The surface covered by this 66-residue minibinder is a largely helical patch, edged by strands and loops, on FMN reductase from Neolewinella (the sequence may be one domain of the protein). Every structure and outcome here is computed, and none comes from a binding measurement.

Target sequence: MAKTLIVMGSARADGNTALAARSLKDSMGGKIINLLDHRIAPFDYGNDYPIDDAFLSMIKRVVIYDRLILASPVYWYSMSGPMKQFLDRFTDLLTYHKDLGRRLRGKELGVLSCSGDATVNPGFYEPFRLTADYLGMPYGPEHHAWVRGSRVELLEVK

Starting binder: PPSPDERAFRRAVARFAAAVARGDPAGVARADRELREILARNGLEVPPDMQLTVEDYLMLGESVFD

A model of the two together, with the target as the first chain:
Amino acid sequence: MAKTLIVMGSARADGNTALAARSLKDSMGGKIINLLDHRIAPFDYGNDYPIDDAFLSMIKRVVIYDRLILASPVYWYSMSGPMKQFLDRFTDLLTYHKDLGRRLRGKELGVLSCSGDATVNPGFYEPFRLTADYLGMPYGPEHHAWVRGSRVELLEVK
Amino acid sequence: PPSPDERAFRRAVARFAAAVARGDPAGVARADRELREILARNGLEVPPDMQLTVEDYLMLGESVFD
């Protein structure tokens, strides 16, 4: 059975993204981690990060799984700030930590969007797809969680 | 209450950390092997050539046993 890791990046620990991630986990299995529970500093050209920066440990954890699902709310047609900071740090996997970056090859990358709308602008997914392509990660699935109060409806986009 | 594997994992992380702190390579290797075996019993195979720190093991334990 493919082992799935769901990494959620939202502005709130207990908001709609958490509901969406829980719903997806109930549907397909896996483990959930929240970027908010870990310090991930913004990308730095000099590779100068706080001693408690968790980015590399997070990627080592991703490497142990077969599939990575990135879960983010739709904020202004795009991913959340925390998720964007996480993806920005992937630059380190092309420079200072190439060996770790190569271990992502062949691991699936999927996306879970969430919002109060039933549909998502297709452009929301494009940065994730292009990132997966660049890293050699087979891309898919794309899910959208339509969240209304405490209700979550999971929709397969692709 | 914590499972036997969760308790064993916590003890092994403590032994790993202590061995690192005192500069004991044999102790580090023994604790590392034990940690990998416990993770494997719980469905997570760590690549043999990937080195993990104390912080790495603490983070893995969160997802495996929470």

The binder meets the target through its third helix and the loop before it. Each candidate is made from the parent, the best design so far, and compared with it. Changes carry forward only when a candidate becomes the parent.

Q: What happens with L44K/D56I/L60Y?

A: This candidate is expected to be a weaker binder. In the parent, loop residue Leu44 rests against the target's Ile64 and Tyr65. On helix 3, Leu60 lies against the target's Arg61 and Ile64, while Asp56 hydrogen-bonds to its Ser57 and forms a salt bridge with its Lys60. Isoleucine can make neither bond, a plausible cost, but the candidate cannot be placed reliably.

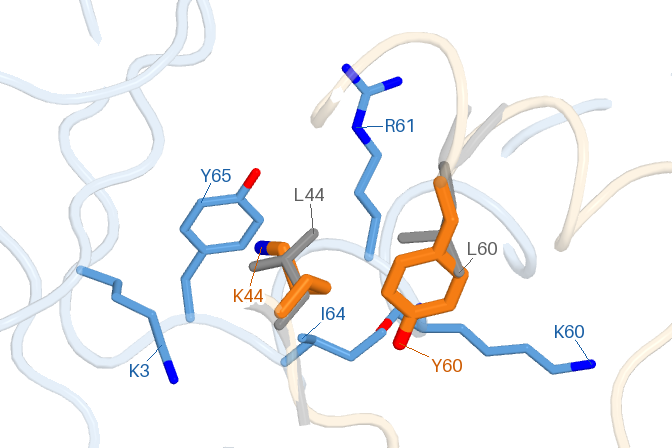
L44K and L60Y laid onto the parent's pose near the target's Lys60, Arg61, Ile64 and Tyr65, with old side chains gray, new ones orange and target residues blue. Throughout, dashed lines are the polar contacts of just the one model drawn; the description keeps to bonds found in a majority of the models.

Q: How does D49Y/S63Y fare?

A: Weaker binding is predicted. The binder's loop residue Asp49 pairs with the target's Arg103, and tyrosine gives up that charge. Ser63, on helix 3, only brushes the target's Lys31, Arg61 and Tyr65. With no dependable pose, it is unclear whether the missing charge or the added bulk matters more.

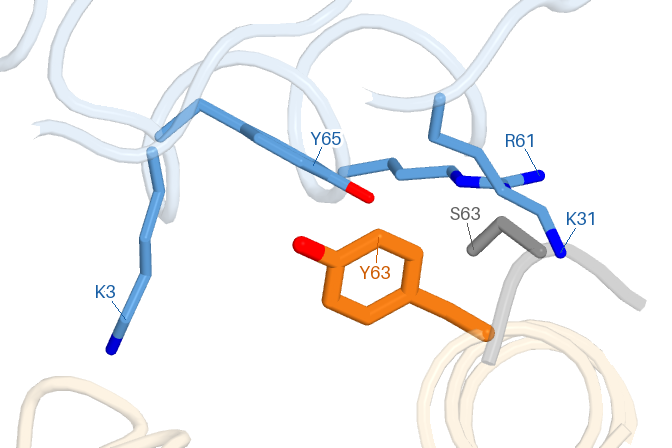
S63Y beside the target's Lys31, Arg61 and Tyr65.

Q: What follows from E62D/S63V?

A: The expectation is a weaker binder. The parent's Glu62, on helix 3, grazes the target's His38 and Arg61, and aspartate shortens its reach. Valine at binder position 63 removes a hydroxyl in polar surroundings, and its branched side chain suits helices poorly. These remain possible costs, since the new pose is uncertain.

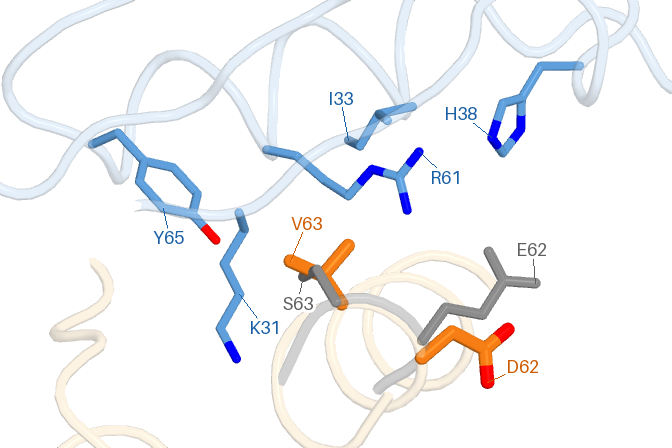
S63V and E62D near the target's Lys31, His38, Arg61 and Tyr65.

Q: What does M59F/S63D do?

A: It is expected to be a much stronger binder and becomes the parent. On helix 3, Phe59 covers the target's His38, Ser57 and Arg61 as methionine did, though a backbone hydrogen bond to that arginine disappears. Where serine hardly made contact, the binder's Asp63 forms a salt bridge with the target's Arg61, hydrogen-bonds to its Tyr65 and leans on its Lys31.

Elsewhere, the binder's Gln51 gains a backbone hydrogen bond with the target's Lys60, and the binder's Leu60 leaves the target's Arg61. An acid suits this basic corner, and a flat ring may fit better than flexible methionine, but neither change is tested alone.

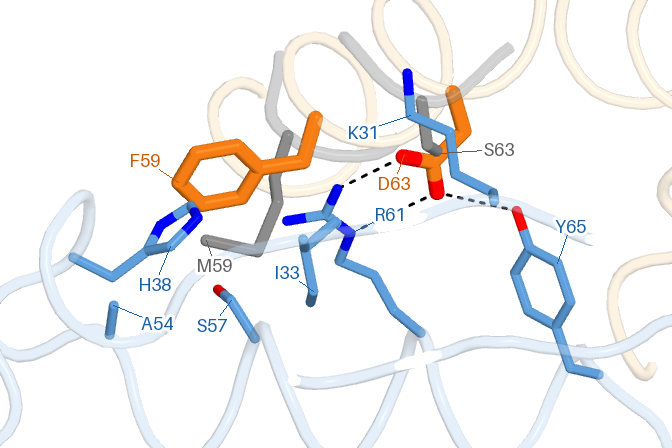
M59F and S63D among the target's Lys31, His38, Ser57, Arg61 and Tyr65.

Q: How does L52I/D63N compare with the parent?

A: Predicted binding is much weaker, and no reliable pose emerges. The binder's loop residue Leu52 only skims the target's Lys60. Asparagine at binder position 63 keeps aspartate's size but cannot form a salt bridge with the target's Arg61, a likely contributor to the loss.

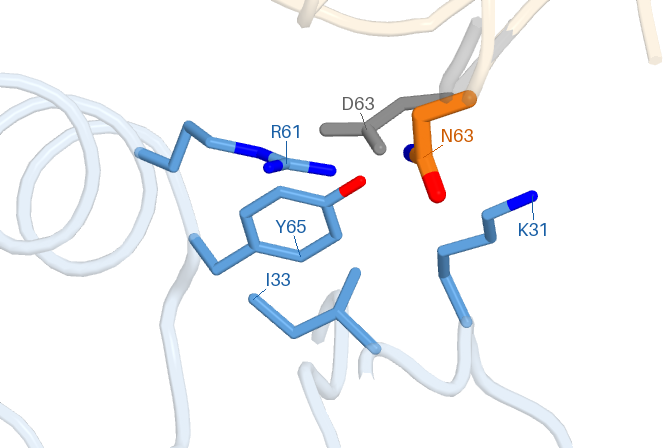
D63N laid onto the parent's pose beside the target's Lys31, Arg61 and Tyr65.

Q: What comes of E45S/P47K?

A: A much weaker binder is expected. Both loop positions make only glancing contact in the parent, Glu45 with the target's Ile64 and Pro47 with its Val63, Ile64 and Arg103. The new pose is unresolved. Losing proline may loosen the loop, and lysine may be repelled by the arginine.

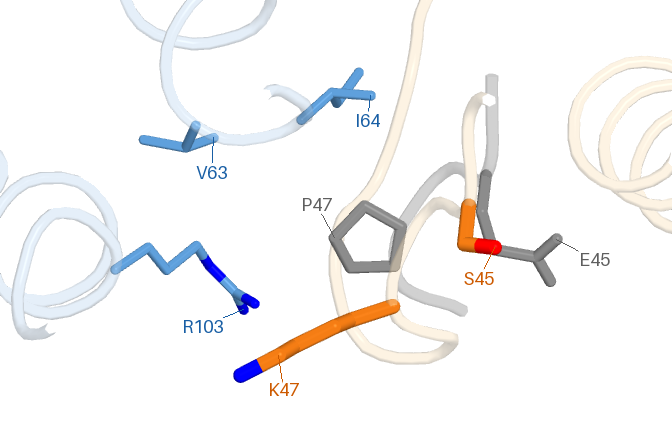
P47K and E45S near the target's Val63, Ile64 and Arg103.

Q: What is the effect of M50Y/F59Y/D63A?

A: The candidate should bind far more weakly, according to the prediction. The binder's loop residue Met50 nestles among the target's Lys60, Val63, Ile64 and Arg103, where a rigid ring may fit poorly. Tyr59 adds a hydroxyl to a ring already in contact, and Ala63 cannot bond to the target's Arg61 or Tyr65 as aspartate does. Without a trustworthy pose, these costs cannot be separated.

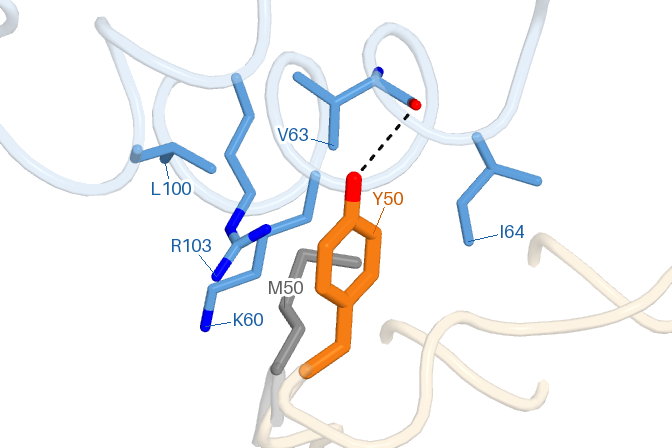
M50Y among the target's Lys60, Val63, Ile64, Leu100 and Arg103.

Q: Where does P47L/E62P/D66N lead?

A: It leads to a far weaker predicted binder, with no settled placement. The parent's Pro47 and Glu62 touch the target only lightly, and its terminal Asp66 makes no lasting contact, so the old contacts explain little. Proline at binder position 62 may distort helix 3 right beside Asp63.

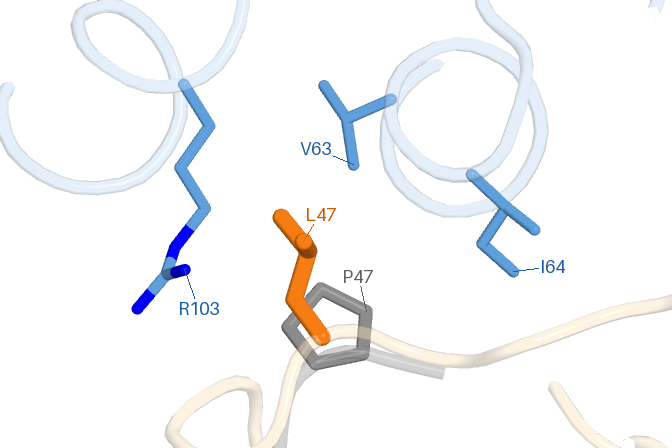
P47L near the target's Val63, Ile64 and Arg103.

Q: What happens with G43E/D49E?

A: This one is expected to be a weaker binder. In the loop, Glu43 forms a salt bridge with the target's Lys3, which glycine only grazed. However, Glu49 loses the salt bridge that aspartate made with the target's Arg103, and the binder's Asp63 slips off the target's Lys31. Keeping a charge while lengthening its side chain need not preserve an ion pair.

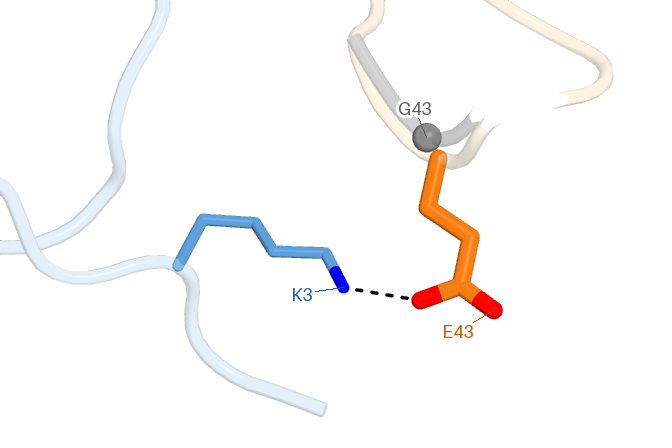
G43E beside the target's Lys3.

Q: How does E45P/F59R/D63E fare?

A: Much weaker binding is expected, and the pose is uncertain. Arg59 replaces the binder's ring with a positive charge near the target's Arg61, which may repel it. Glu63 lengthens the acid that pairs with that arginine, and Pro45 constrains the loop near the target's Ile64. Any of these could contribute.

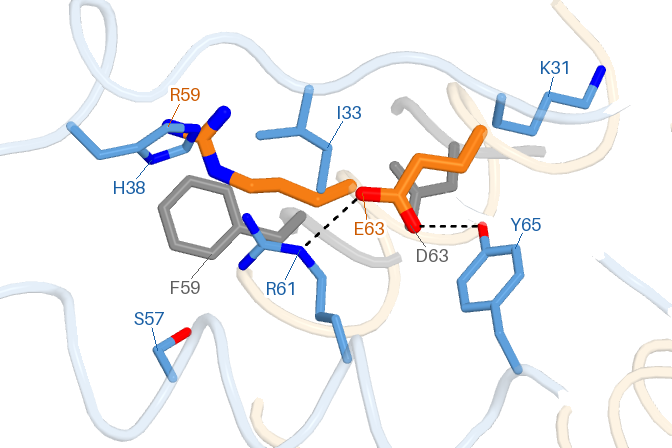
D63E and F59R near the target's Lys31, His38, Ser57, Arg61 and Tyr65.

Q: What does L60V/D63N/D66F do?

A: The prediction is a much weaker binder that cannot be positioned with confidence. Valine has less reach than the binder's Leu60, which rests on the target's Ile64, and Phe66 replaces an acid with no stable partner. Asn63 again removes the charge facing the target's Arg61, which supports a role for that charge without isolating it.

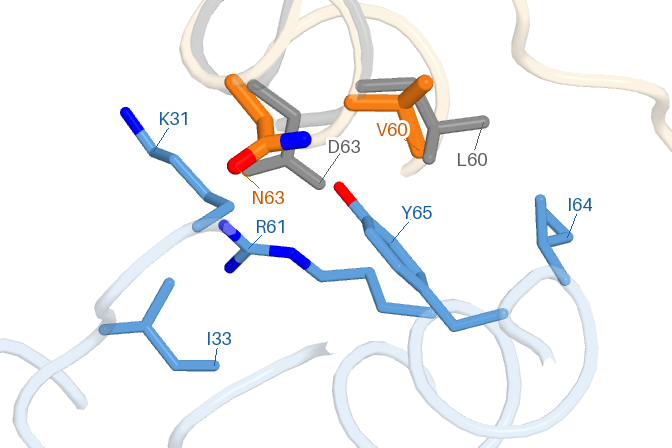
D63N and L60V laid onto the parent's pose near the target's Arg61, Ile64 and Tyr65.

Q: What follows from L52I/E62I?

A: Binding is expected to be weaker. The binder's Ile52 loses leucine's faint contact with the target's Lys60. Its Ile62 grazes the target's Lys31 as glutamate did, while Asp63 loses contact with that lysine. These small shifts explain little, though removing an acid from basic surroundings may cost attraction.

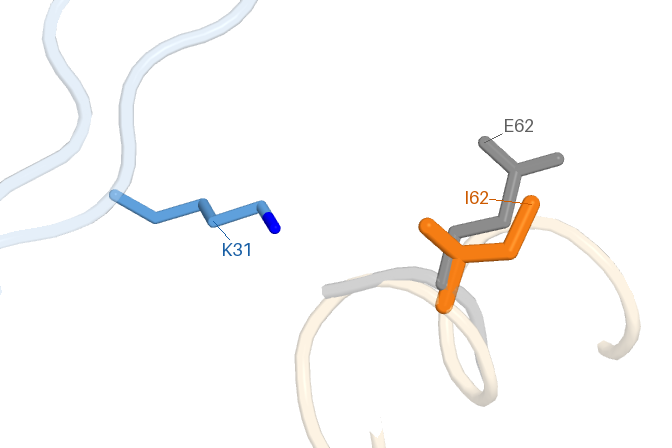
E62I beside the target's Lys31.

Q: What comes of P47Y/E62H?

A: A far weaker binder is predicted. The binder's Tyr47 presses against the target's Val63 and Arg103, but its Met50 loses contact with the target's Ile64 and Arg103, suggesting that the ring displaces a useful neighbour. The binder's His62 finds no lasting partner, and its Asp63 trades packing against the target's Lys31 for a backbone hydrogen bond.

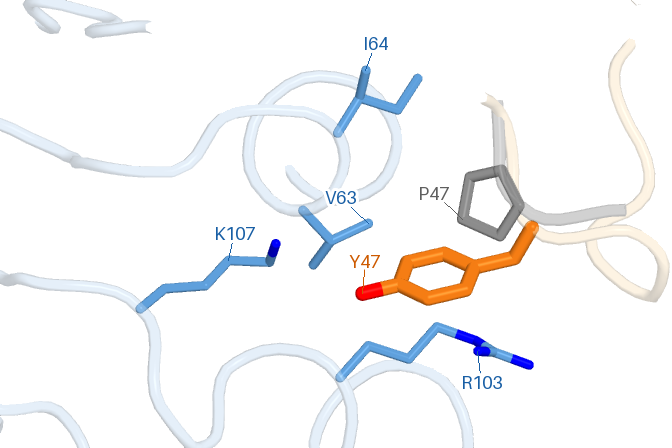
P47Y near the target's Val63, Ile64, Arg103 and Lys107.

Q: What is the effect of L44F/L60K?

A: It is expected to be a much weaker binder, with no dependable pose. Both of the parent's leucines lie against the target's Ile64. Phenylalanine may crowd the loop, while lysine brings a positive charge to a nonpolar contact near the target's Lys60 and Arg61.

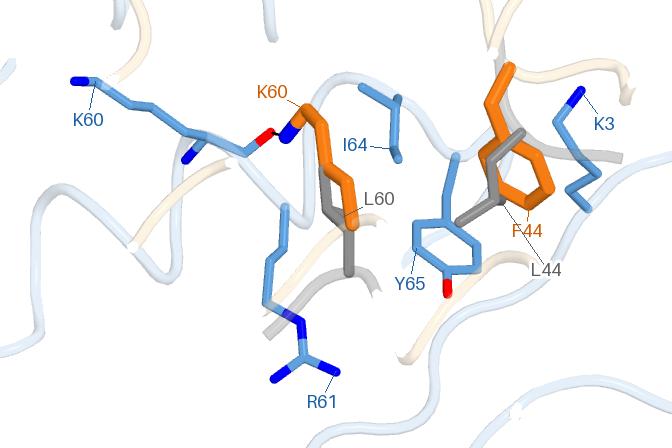
L44F and L60K around the target's Lys60, Arg61, Ile64 and Tyr65.

Q: How does E55M/L60Y compare with the parent?

A: A stronger binder is expected, and it becomes the parent. On helix 3, Met55 settles against the target's Asp52, Ala54 and Ser57, where glutamate made no lasting contact and may have been repelled by the aspartate. The binder's Tyr60 keeps leucine's contact with the target's Ile64, adds packing against its Lys60 and hydrogen-bonds to that lysine's backbone.

Elsewhere, the binder's Glu62 gains a salt bridge with the target's Arg61, and Gly43 a backbone hydrogen bond with the target's Lys3. The binder's Asp63 shifts its packing from the target's Lys31 to Arg61, while the binder's Leu44 and Met50 lose contact with the target's Tyr65 and Ile64, respectively. L60Y also appeared in the first candidate, so that loss may reflect its companions or the different parent.

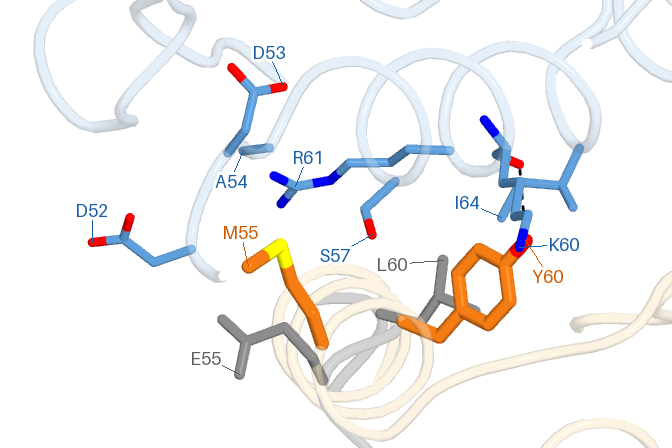
L60Y and E55M along the target's Asp52, Ala54, Ser57, Lys60 and Ile64.

Q: What happens with M55K/F59M?

A: Predicted binding becomes much weaker. The binder's Lys55 hydrogen-bonds to the backbone of the target's Asp52 and still meets its Ser57, but loses methionine's packing against Asp52 and Ala54. The binder's Met59 keeps the target's Ser57 and Arg61 but misses His38 and Ala54, which the ring reaches in this parent. The binder's Asp56 also loses packing against the target's Ser57. The new bond apparently cannot offset the reduced coverage.

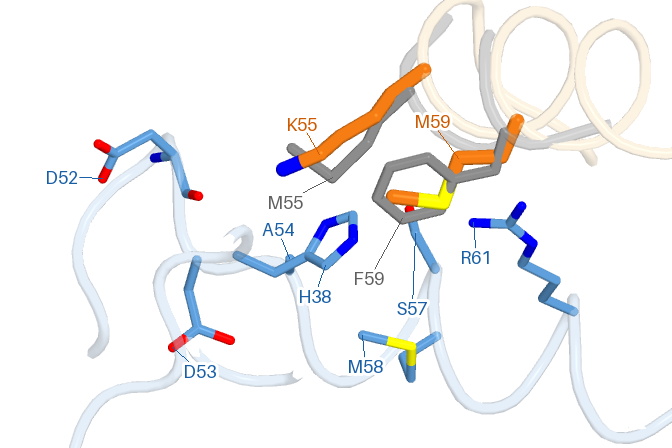
F59M and M55K near the target's His38, Asp52, Ala54, Ser57 and Arg61.

Q: Where does V20D/L44V/Y57L lead?

A: This candidate is expected to be a stronger binder and becomes the parent. The binder's Val44 keeps leucine's contact with the target's Ile64, and its Pro47 now sits firmly against the target's Val63 and Arg103. Binder positions 20, on helix 1, and 57, on helix 3, have no lasting target contact before or after. Smaller valine may let the loop settle, but the other changes could act through the fold.

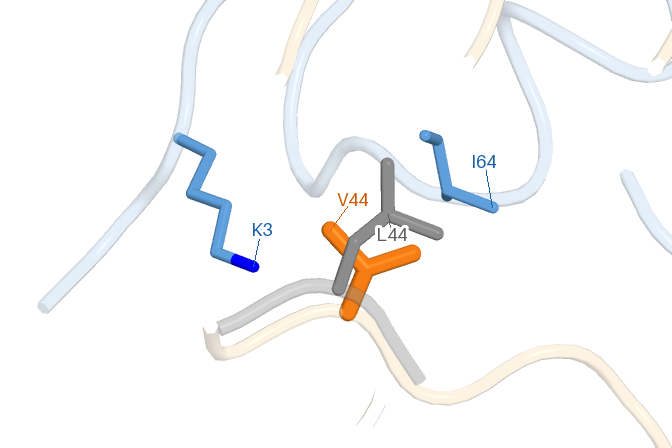
L44V near the target's Lys3 and Ile64.

Q: How does V46W/D63E fare?

A: The expectation is a much weaker binder. Loop residue Trp46 only brushes the target's Ile64, which valine did not steadily reach. The binder's Glu63 keeps the bonds to the target's Arg61 and Tyr65, but its packing moves from Arg61 to Lys31. The binder's Phe59 loses contact with that arginine as its Tyr60 gains it. The longer acid or bulky tryptophan may disturb the fit, though the contacts hardly account for so large a loss.

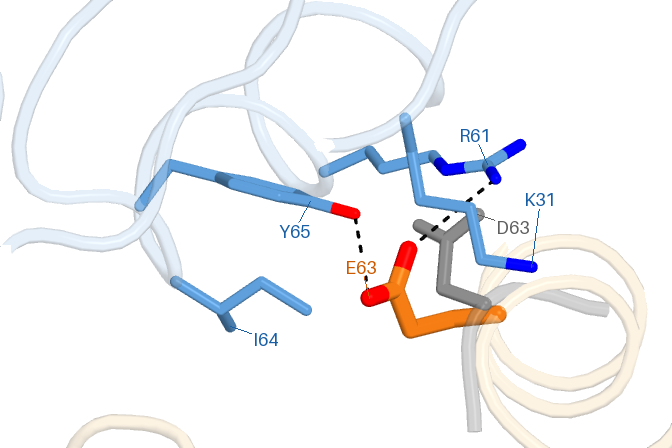
D63E beside the target's Lys31, Arg61, Ile64 and Tyr65.

The best design overall carries V20D/L44V/E55M/Y57L/M59F/L60Y/S63D. It is expected to be a much stronger binder than the start, and its modelled interface is confident.

Final binder: PPSPDERAFRRAVARFAAADARGDPAGVARADRELREILARNGVEVPPDMQLTVMDLLFYGEDVFD

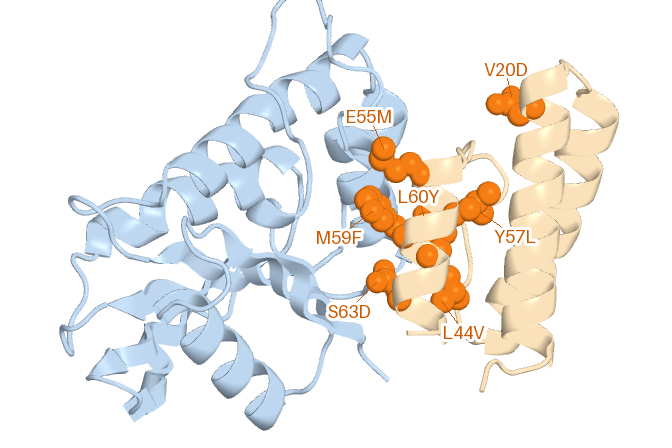
The whole final complex, with the target pale blue, the binder pale orange and side chains that differ from the start as orange spheres.

Every candidate combines changes, so the preferences at single positions are inferences. The predictions favor acids facing the target's basic residues: the binder's Asp49 at Arg103, Asp56 at Lys60, and Glu62 and Asp63 at Arg61. Binder position 63 fares best as a short acid that also hydrogen-bonds to the target's Tyr65.

They also favor close packing along helix 3, with the binder's Met55 over the target's Ala54 and Ser57, Phe59 against its His38 and Arg61, and Tyr60 across its Lys60 and Ile64. In the loop, the binder's modestly sized, nonpolar Val44, Pro47 and Met50 cover the target's Val63, Ile64 and Arg103.

The predictions discourage neutralizing or lengthening the binder's acids at 49 and 63, putting positive charges at 44, 47, 55, 59 or 60, adding bulky rings to the loop, and placing proline in helix 3.